A nanobody against a bacterial RelE/ParE family toxin

The starting design was a nanobody of 117 residues that sat across the strands and helices of its target, a bacterial RelE/ParE family toxin from a type II toxin-antitoxin system. Every structure and binding outcome described here was computed by a predictive model, and none was measured.

The target sequence: MKFIFKESAARQIRKLEQPVRIRILKKLQFYASQENPLKFADSIKDSRFGNWKFRLGNYRVLFDIKENKIIILKIGDRKEIYK

The starting nanobody: QLQLVESGGGLVQAGGSMRLSCAASGFDFFLDNGWHRQAPGKQRELVAKIIIDLTIYDDSVKGRFTISRDNTKNTVYLQMNSLKVEDTAVYYCAADRQRNDRVGEYWGQGTQVTVSS

Predicted starting complex, target first:
Amino acid sequence: MKFIFKESAARQIRKLEQPVRIRILKKLQFYASQENPLKFADSIKDSRFGNWKFRLGNYRVLFDIKENKIIILKIGDRKEIYK
Amino acid sequence: QLQLVESGGGLVQAGGSMRLSCAASGFDFFLDNGWHRQAPGKQRELVAKIIIDLTIYDDSVKGRFTISRDNTKNTVYLQMNSLKVEDTAVYYCAADRQRNDRVGEYWGQGTQVTVSS
């Protein structure tokens, strides 16, 4: 499965320090390569933020699945991701 | 019109170098771009991928090939050094794009790379 960034999520990940950005991108690539990427995800109660999230240390990646692709909606620190 | 156009292919001796270019019109090479290759009688395989600033290479080309992107020219490059006969293939540029809440995979026409011994 491939992952695609919404424009806002692309801007968010570009603002991160490079070591953090590279770590997140490597994990996303790993999850996308698995037979079932959702095995590594948690559901989100409030669907305004998407249906799924990955937990990457102190960071969260909010996403949906559409047309067999992972659509990255938002990336940020766990304390700020729902703000 | 959404188009990917490869250029830079041709004939080169083993040990030589070549740079492929892939220019986009109608959209940006912003997120996920890649080079694939297909040798005669084989399946198309990933060679190199760039996701923002993360680069990923097939093991057979690590240390010899470098993918890069110039956002001001909307162009992705593949620098190929220390070429081997087994690198002979048609090389394709690929990009993923989301448009109108649809996702699409786009491919160029391919450019032939032939490495002679």

Residues are numbered sequentially along each chain, not by an antibody scheme. The binder's CDR2 supplied a largely hydrophobic surface: Ile51 lay against target Phe3, Ile52 against target Phe5 and Leu25, and Leu54 and Ile56 along a target helix, while Asp53 formed a salt bridge with target Arg21. In CDR3, Asp96 paired with target Lys2 and Lys69, Glu105 paired with target Lys2, and Asp101 made a backbone hydrogen bond to target Lys66. In CDR1, Phe30 leaned on target Arg14. Each trial mutated the best design so far, which we will call the parent.

1. Binder Gln98, in CDR3, was changed to Thr. The glutamine had only grazed target Ile4, Phe5, Lys6 and Ile71. The predicted effect on binding was neutral, and the parent stayed. The shorter threonine no longer reached target Ile71, and binder Asp96 lost its salt bridge to target Lys69, which suggests that neither contact was worth much here.

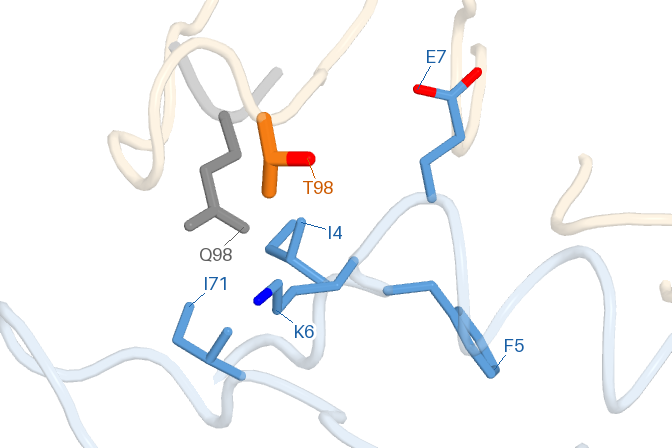
Gln98 to Thr, with the old side chain in gray, the new one in orange, and target residues including Ile4, Phe5, Lys6 and Ile71 in blue. Only one of the repeated predictions is pictured each time, with dashes for its possible hydrogen bonds; the discussion ignores those that don't recur across predictions.

2. Binder Leu54 went to Ile, and Arg102 to Ile. The leucine had rested on Ile22, Leu25 and Lys26 of the target helix, while the arginine, in CDR3, just brushed target Lys66. The computed call for the pair was that binding was down, so it was dropped. Ile54 lost target Ile22, and Ile102 found no lasting partner. Among other shifts, binder Asp53 gained a hydrogen bond to target Gln18, while CDR3 lost its polar links to target Lys66 and Lys69. A poorer fit on the helix may have contributed, but this trial could not separate the mutations.

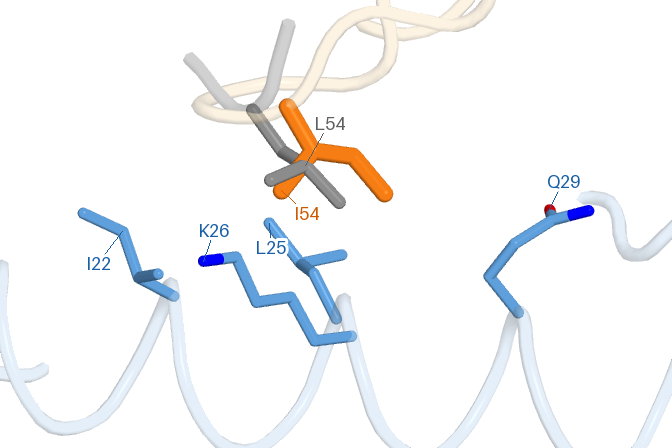
Leu54 to Ile beside target Ile22, Leu25, Lys26 and Gln29.

3. Binder Arg97, in light contact with target Ile4, became Glu. In silico, this charge reversal did not alter affinity, and the parent was retained. The glutamate made no consistent contact. Binder Gln98 settled against target Ile4, and some other contacts lapsed, including that of binder Phe30 with target Arg14. Position 97 was probably too peripheral for its charge to matter.

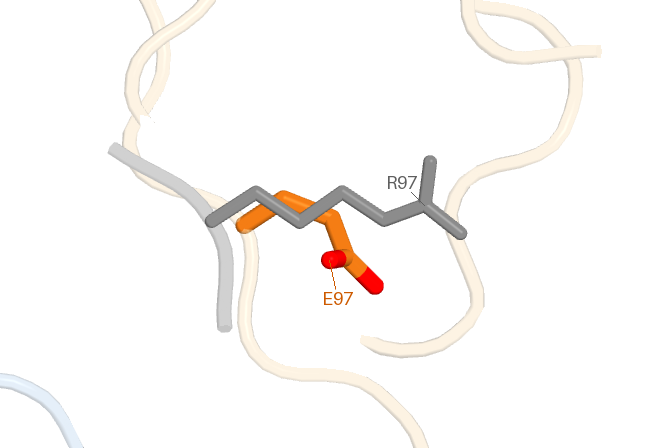
Arg97 to Glu, with no target residue near enough to be drawn.

4. Binder Phe30 went to Tyr, and Asp53 to Glu. The ring had lain on target Arg14, and the aspartate had paired with target Arg21. After these mutations, the binder showed a predicted loss in affinity relative to the parent, and neither was kept. Yet Tyr30 still met target Arg14, and Glu53 held the salt bridge while also reaching target Ile22. The contacts did not explain the loss.

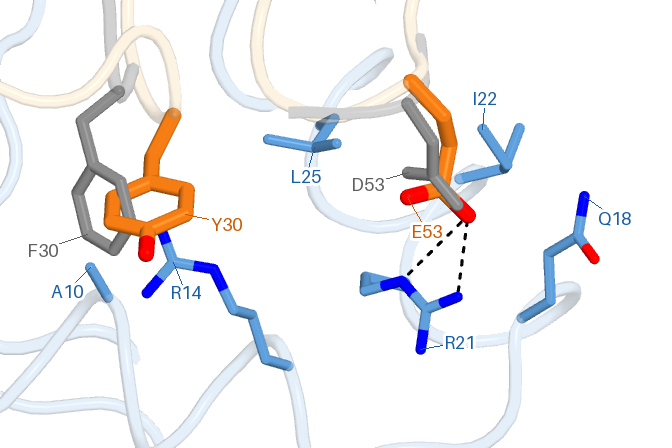
Phe30 to Tyr and Asp53 to Glu, with target residues including Arg14, Arg21 and Ile22.

5. Binder Phe30, the ring against target Arg14, was changed to Met. For this variant, modelled affinity stayed level, so the parent stood. Methionine only skimmed target Arg14, while binder Leu31 came to rest on target Ala10. Either the ring had contributed little or the new contact made up for it.

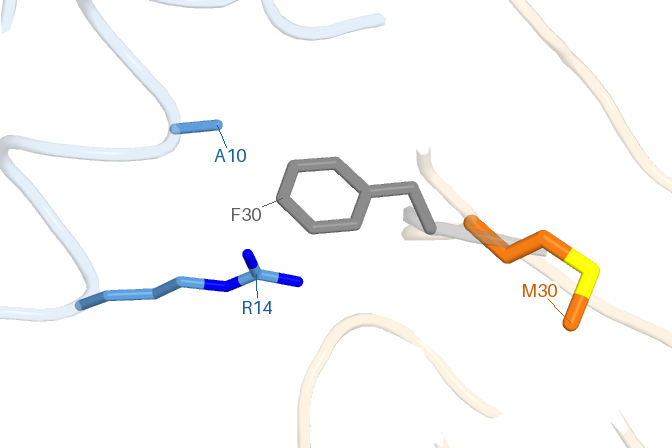
Phe30 to Met near target Ala10 and Arg14.

6. Binder Leu31, a CDR1 residue with no stable hold on the target, became Ser. The predicted effect on binding was positive, and this design became the parent. Serine sat against target Ile4 and Phe5 and hydrogen-bonded to the backbone of that phenylalanine. Binder Phe29 now lay on target Lys6 and Ala10, while binder Phe30 left target Arg14. A small polar side chain probably let the loop approach the target strand and satisfy a backbone group, as a leucine side chain cannot. That apparently outweighed the loss of CDR3's polar links to target Lys66 and Lys69, and the approach of binder Lys49 to the like charge of target Lys2.

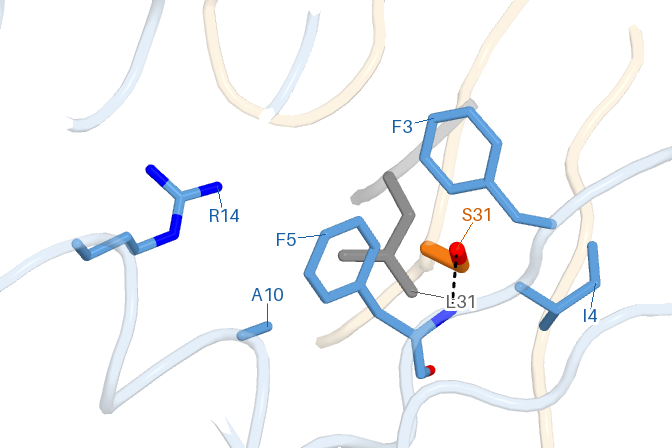
Leu31 to Ser among target Phe3, Ile4, Phe5, Ala10 and Arg14.

7. On the Ser31 parent, Phe29 went to Arg and Val103 to His. The phenylalanine had covered target Lys6, Glu7 and Ala10, and the valine had touched target Ile4 and Lys69. Here the computed call was that binding was sharply down, and the pair was discarded. His103 kept the valine's partners, but Arg29 left the ring's site and only grazed target Arg14, and binder Ser31 lost its hydrogen bond to the target backbone. That pointed to a disturbed CDR1, although a cost from the histidine could not be excluded.

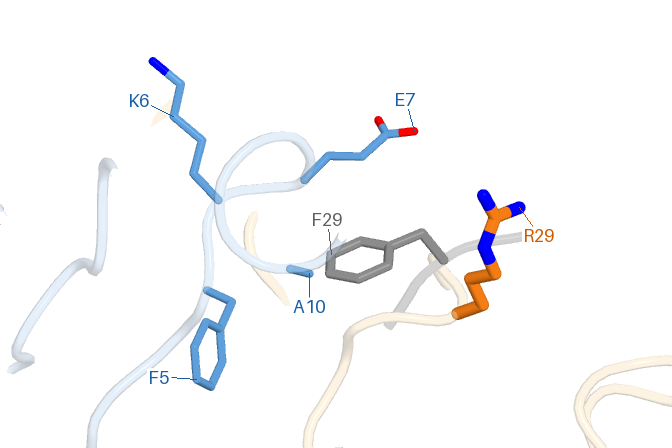
Phe29 to Arg, with target Phe5, Lys6, Glu7 and Ala10.

8. Binder Ile52 became Trp. The isoleucine had nestled between strand and helices, among target Phe5, Ala10, Ile13, Arg14 and Leu25. In silico, the mutation lowered affinity greatly, and it was not kept. Tryptophan touched the same residues, but binder Phe29 came away from target Lys6 and Ala10, and new salt bridges from CDR3 did not make up the difference. The likely reading is that the large indole crowded a hollow suited to isoleucine and displaced neighbouring contacts.

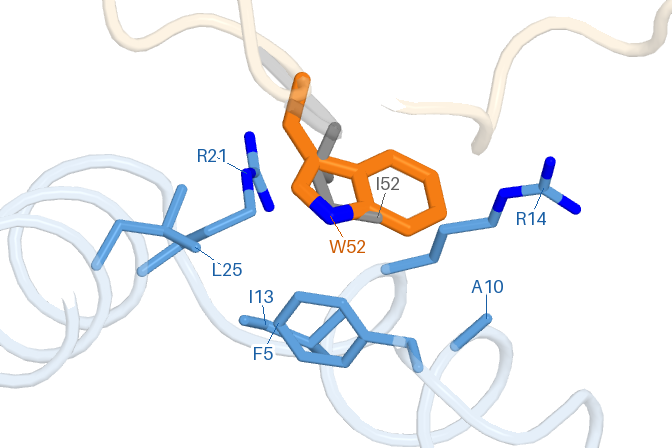
Ile52 to Trp among target Phe5, Ala10, Ile13, Arg14, Arg21 and Leu25.

9. Binder Gln98 to Thr was tried again, now on the Ser31 parent, where the glutamine lay against target Ile4, Lys6 and Ile71. After the mutation, the binder showed predicted parity with the parent, which remained in place. Threonine held target Ile4 and Ile71 but not Lys6, and binder Asp101 regained its backbone hydrogen bond to target Lys66. Either polar side chain seemed to serve.

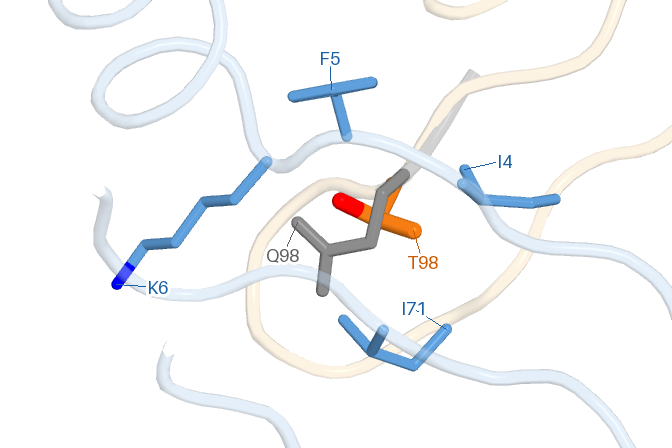
Gln98 to Thr beside target Ile4, Phe5, Lys6 and Ile71.

10. Binder Phe29, whose ring lay over target Lys6, Glu7 and Ala10, was changed to Lys. For this variant, computed affinity fell, and the parent stayed. Lysine found no settled contact, and binder Ser31 and Ile51 both lost their packing against target Phe5. As with arginine, a flexible cation failed to occupy the site despite the nearby target Glu7, suggesting that this patch favored a broad nonpolar surface.

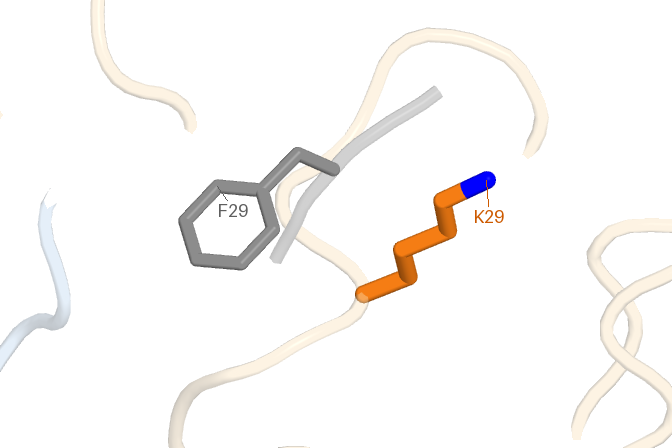
Phe29 to Lys, with the old binder laid onto the new pose and no target residue near enough to be drawn.

11. Binder Asp32 went to Tyr, and Ile52 to Arg. The aspartate, in CDR1, had lightly touched target Lys2, Phe3 and Ile4, while the isoleucine filled the hollow lined by target Phe5, Ile13, Arg14 and Leu25. The predicted effect on binding was strongly negative, and both were dropped. The variant could not be placed reliably, so there were no new contacts to read. Burying a positive charge beside target Arg14 was a plausible cause, but the bulky tyrosine may have mattered too.

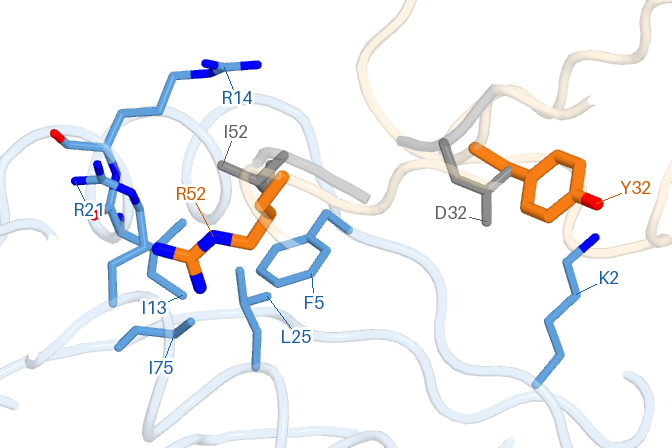
Asp32 to Tyr and Ile52 to Arg, with the variant laid onto the earlier design's pose near target Lys2, Phe5, Ile13, Arg14 and Leu25.

12. Binder Asp53, the salt-bridge partner of target Arg21, became Ile. The computed call was that binding was far down, and the aspartate stayed. No dependable arrangement of the complex emerged. Isoleucine offers an arginine neither a countercharge nor a side-chain hydrogen bond, so the result suggested that this ion pair helped anchor CDR2.

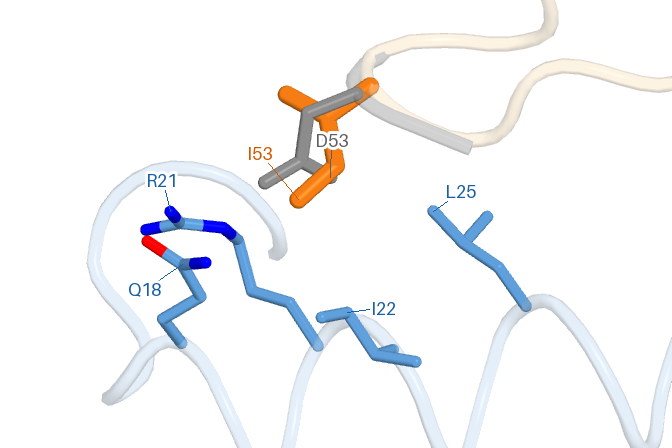
Asp53 to Ile, with target Gln18, Arg21, Ile22 and Leu25.

13. Binder Ile51 went to Met, and Leu54 to Val. The isoleucine had sat against target Phe3 and Phe5, and the leucine against target Leu25 and Lys26. In silico, the pair lowered affinity steeply and was set aside. The binder's position became too uncertain to assign contacts. Both replacements were hydrophobic, so shape probably mattered, though neither could be blamed alone.

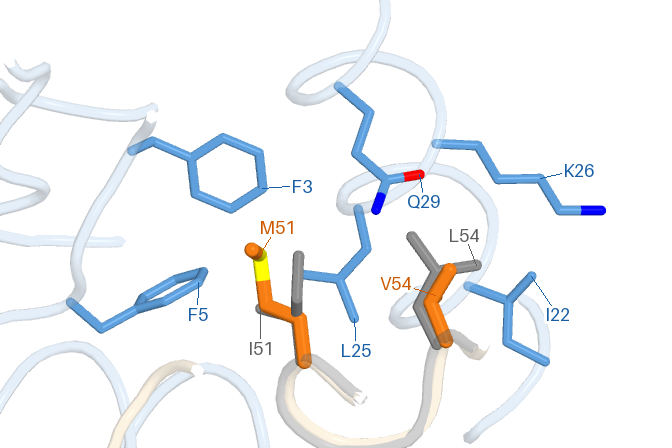
Ile51 to Met and Leu54 to Val, with target residues including Phe3, Phe5, Leu25 and Lys26.

14. Binder Phe30 went to Ile, and Asp96 to Ser. In this parent the phenylalanine had no regular partner, while the aspartate paired with target Lys2 and touched target Ile4. After these mutations, the binder showed a predicted gain in affinity, and both joined Ser31 in the new parent. Ile30 likewise had no regular partner. Ser96 stayed on target Ile4 and hydrogen-bonded to target Lys2, and salt bridges appeared from binder Asp32 to target Lys2 and from binder Glu105 to target Lys69. Removing one acid may have let the others pair better with these lysines, but the credit could not be divided between the mutations.

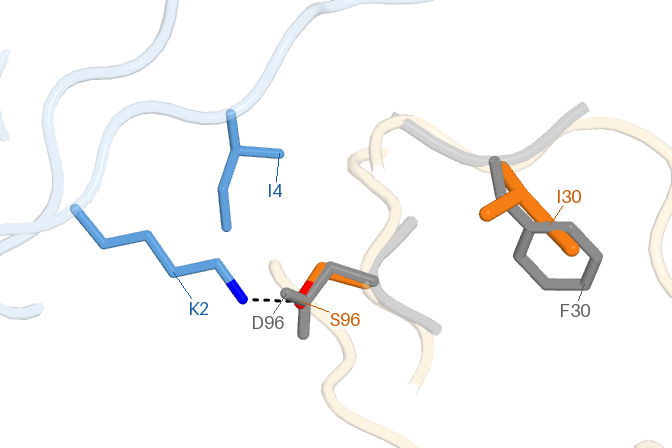
Phe30 to Ile and Asp96 to Ser, with target Lys2 and Ile4.

15. Binder Asp53 went to Trp, and Ile56 to Leu. The aspartate had been paired with target Arg21, and the isoleucine had leaned on target Gln29. For this variant, predicted affinity fell far below that of the parent, which was kept. No trustworthy binding geometry was found. Loss of the acid was a likely cause, given trial 12, and the part played by Leu56 remained unknown.

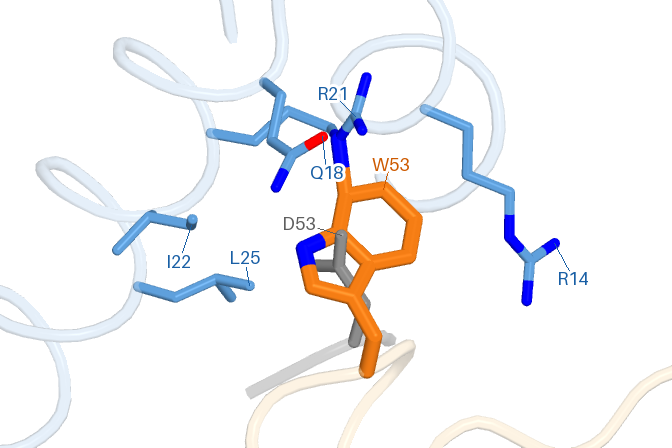
Asp53 to Trp near target Arg14, Gln18, Arg21, Ile22 and Leu25.

16. Binder Glu105, which lay against target Lys69 and formed a salt bridge with it, became Gln. The modelled effect on binding was neutral, and the glutamate stayed. The uncharged amide left that lysine and merely brushed target Lys2. This bridge apparently added little, as is common when water competes for surface charges.

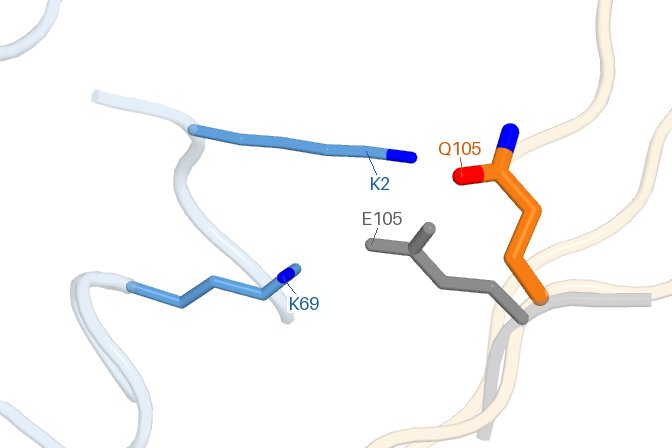
Glu105 to Gln, with target Lys2 and Lys69.

17. Binder Leu54, resting on target Leu25 and Lys26, became Trp. The computed call was that binding was flat, so the parent was unchanged. The indole kept those partners and spread along the helix to target Ile22 and Gln29, but binder Ile52 lost its contact with target Phe5. There seemed to be room for bulk here, with the added surface perhaps offset by the looser fit nearby.

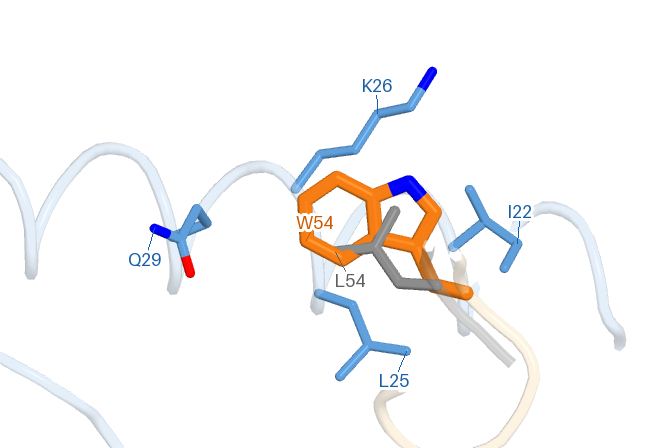
Leu54 to Trp beside target Ile22, Leu25, Lys26 and Gln29.

18. Binder Leu54, again starting on target Leu25 and Lys26, was changed to Ile on its own. In silico, this lowered affinity, and leucine was retained. Isoleucine kept target Leu25 and exchanged Lys26 for Ile22. Every variant with isoleucine or valine here had fared worse, while tryptophan was tolerated, so branching next to the backbone may have suited this position poorly.

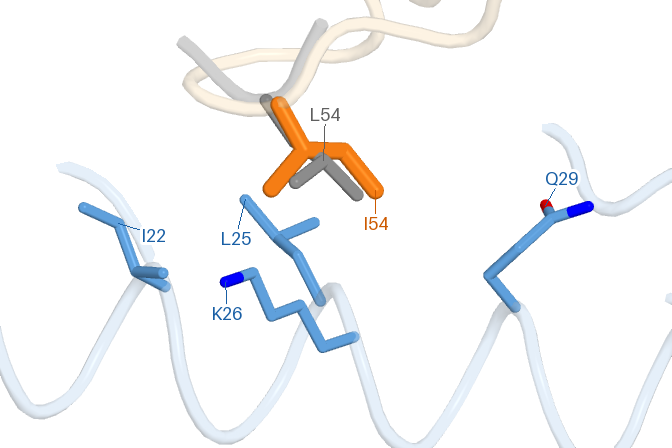
Leu54 to Ile, with target Ile22, Leu25, Lys26 and Gln29.

The best design overall came from trial 14 and carried Phe30 to Ile, Leu31 to Ser and Asp96 to Ser. It was predicted to bind far better than the starting design, although confidence in its modelled interface was moderate.

Its sequence: QLQLVESGGGLVQAGGSMRLSCAASGFDFISDNGWHRQAPGKQRELVAKIIIDLTIYDDSVKGRFTISRDNTKNTVYLQMNSLKVEDTAVYYCAASRQRNDRVGEYWGQGTQVTVSS

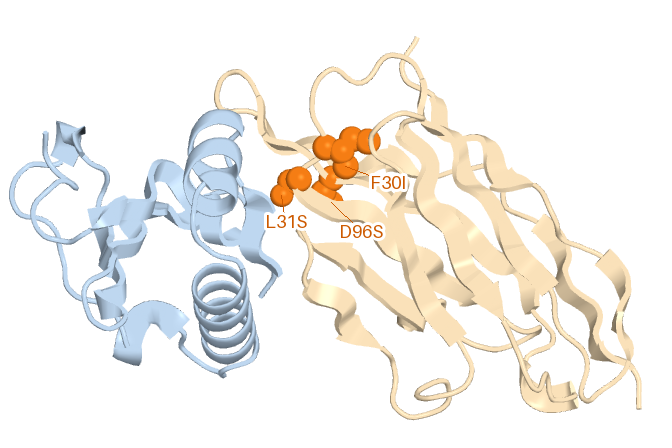
The whole final complex, with the target in pale blue, the binder in pale orange, and the side chains that differ from the start as orange spheres.

So what did this target want from a binder? In CDR1, the predictions favored a small polar serine at 31, able to hydrogen-bond to the backbone of target Phe5, and an aromatic ring at 29 over target Lys6, Glu7 and Ala10. In CDR2, they favored a medium-sized hydrophobic residue at 52, in the hollow between strand and helices, and aspartate at 53 facing target Arg21. Binder Leu54 covered the adjoining helix, where tryptophan did about as well. Binder Ile51 and Ile56 extended this surface, though neither was varied alone.

CDR3 was more forgiving, with the substitutions tried at 97, 98 and 105 making little predicted difference. Serine at 96, near target Lys2, was favored in the company of isoleucine at 30. The predictions argued against a positive side chain at binder position 29, a bulky or probably a cationic one at 52, a hydrophobic one at 53, and isoleucine or probably valine at 54.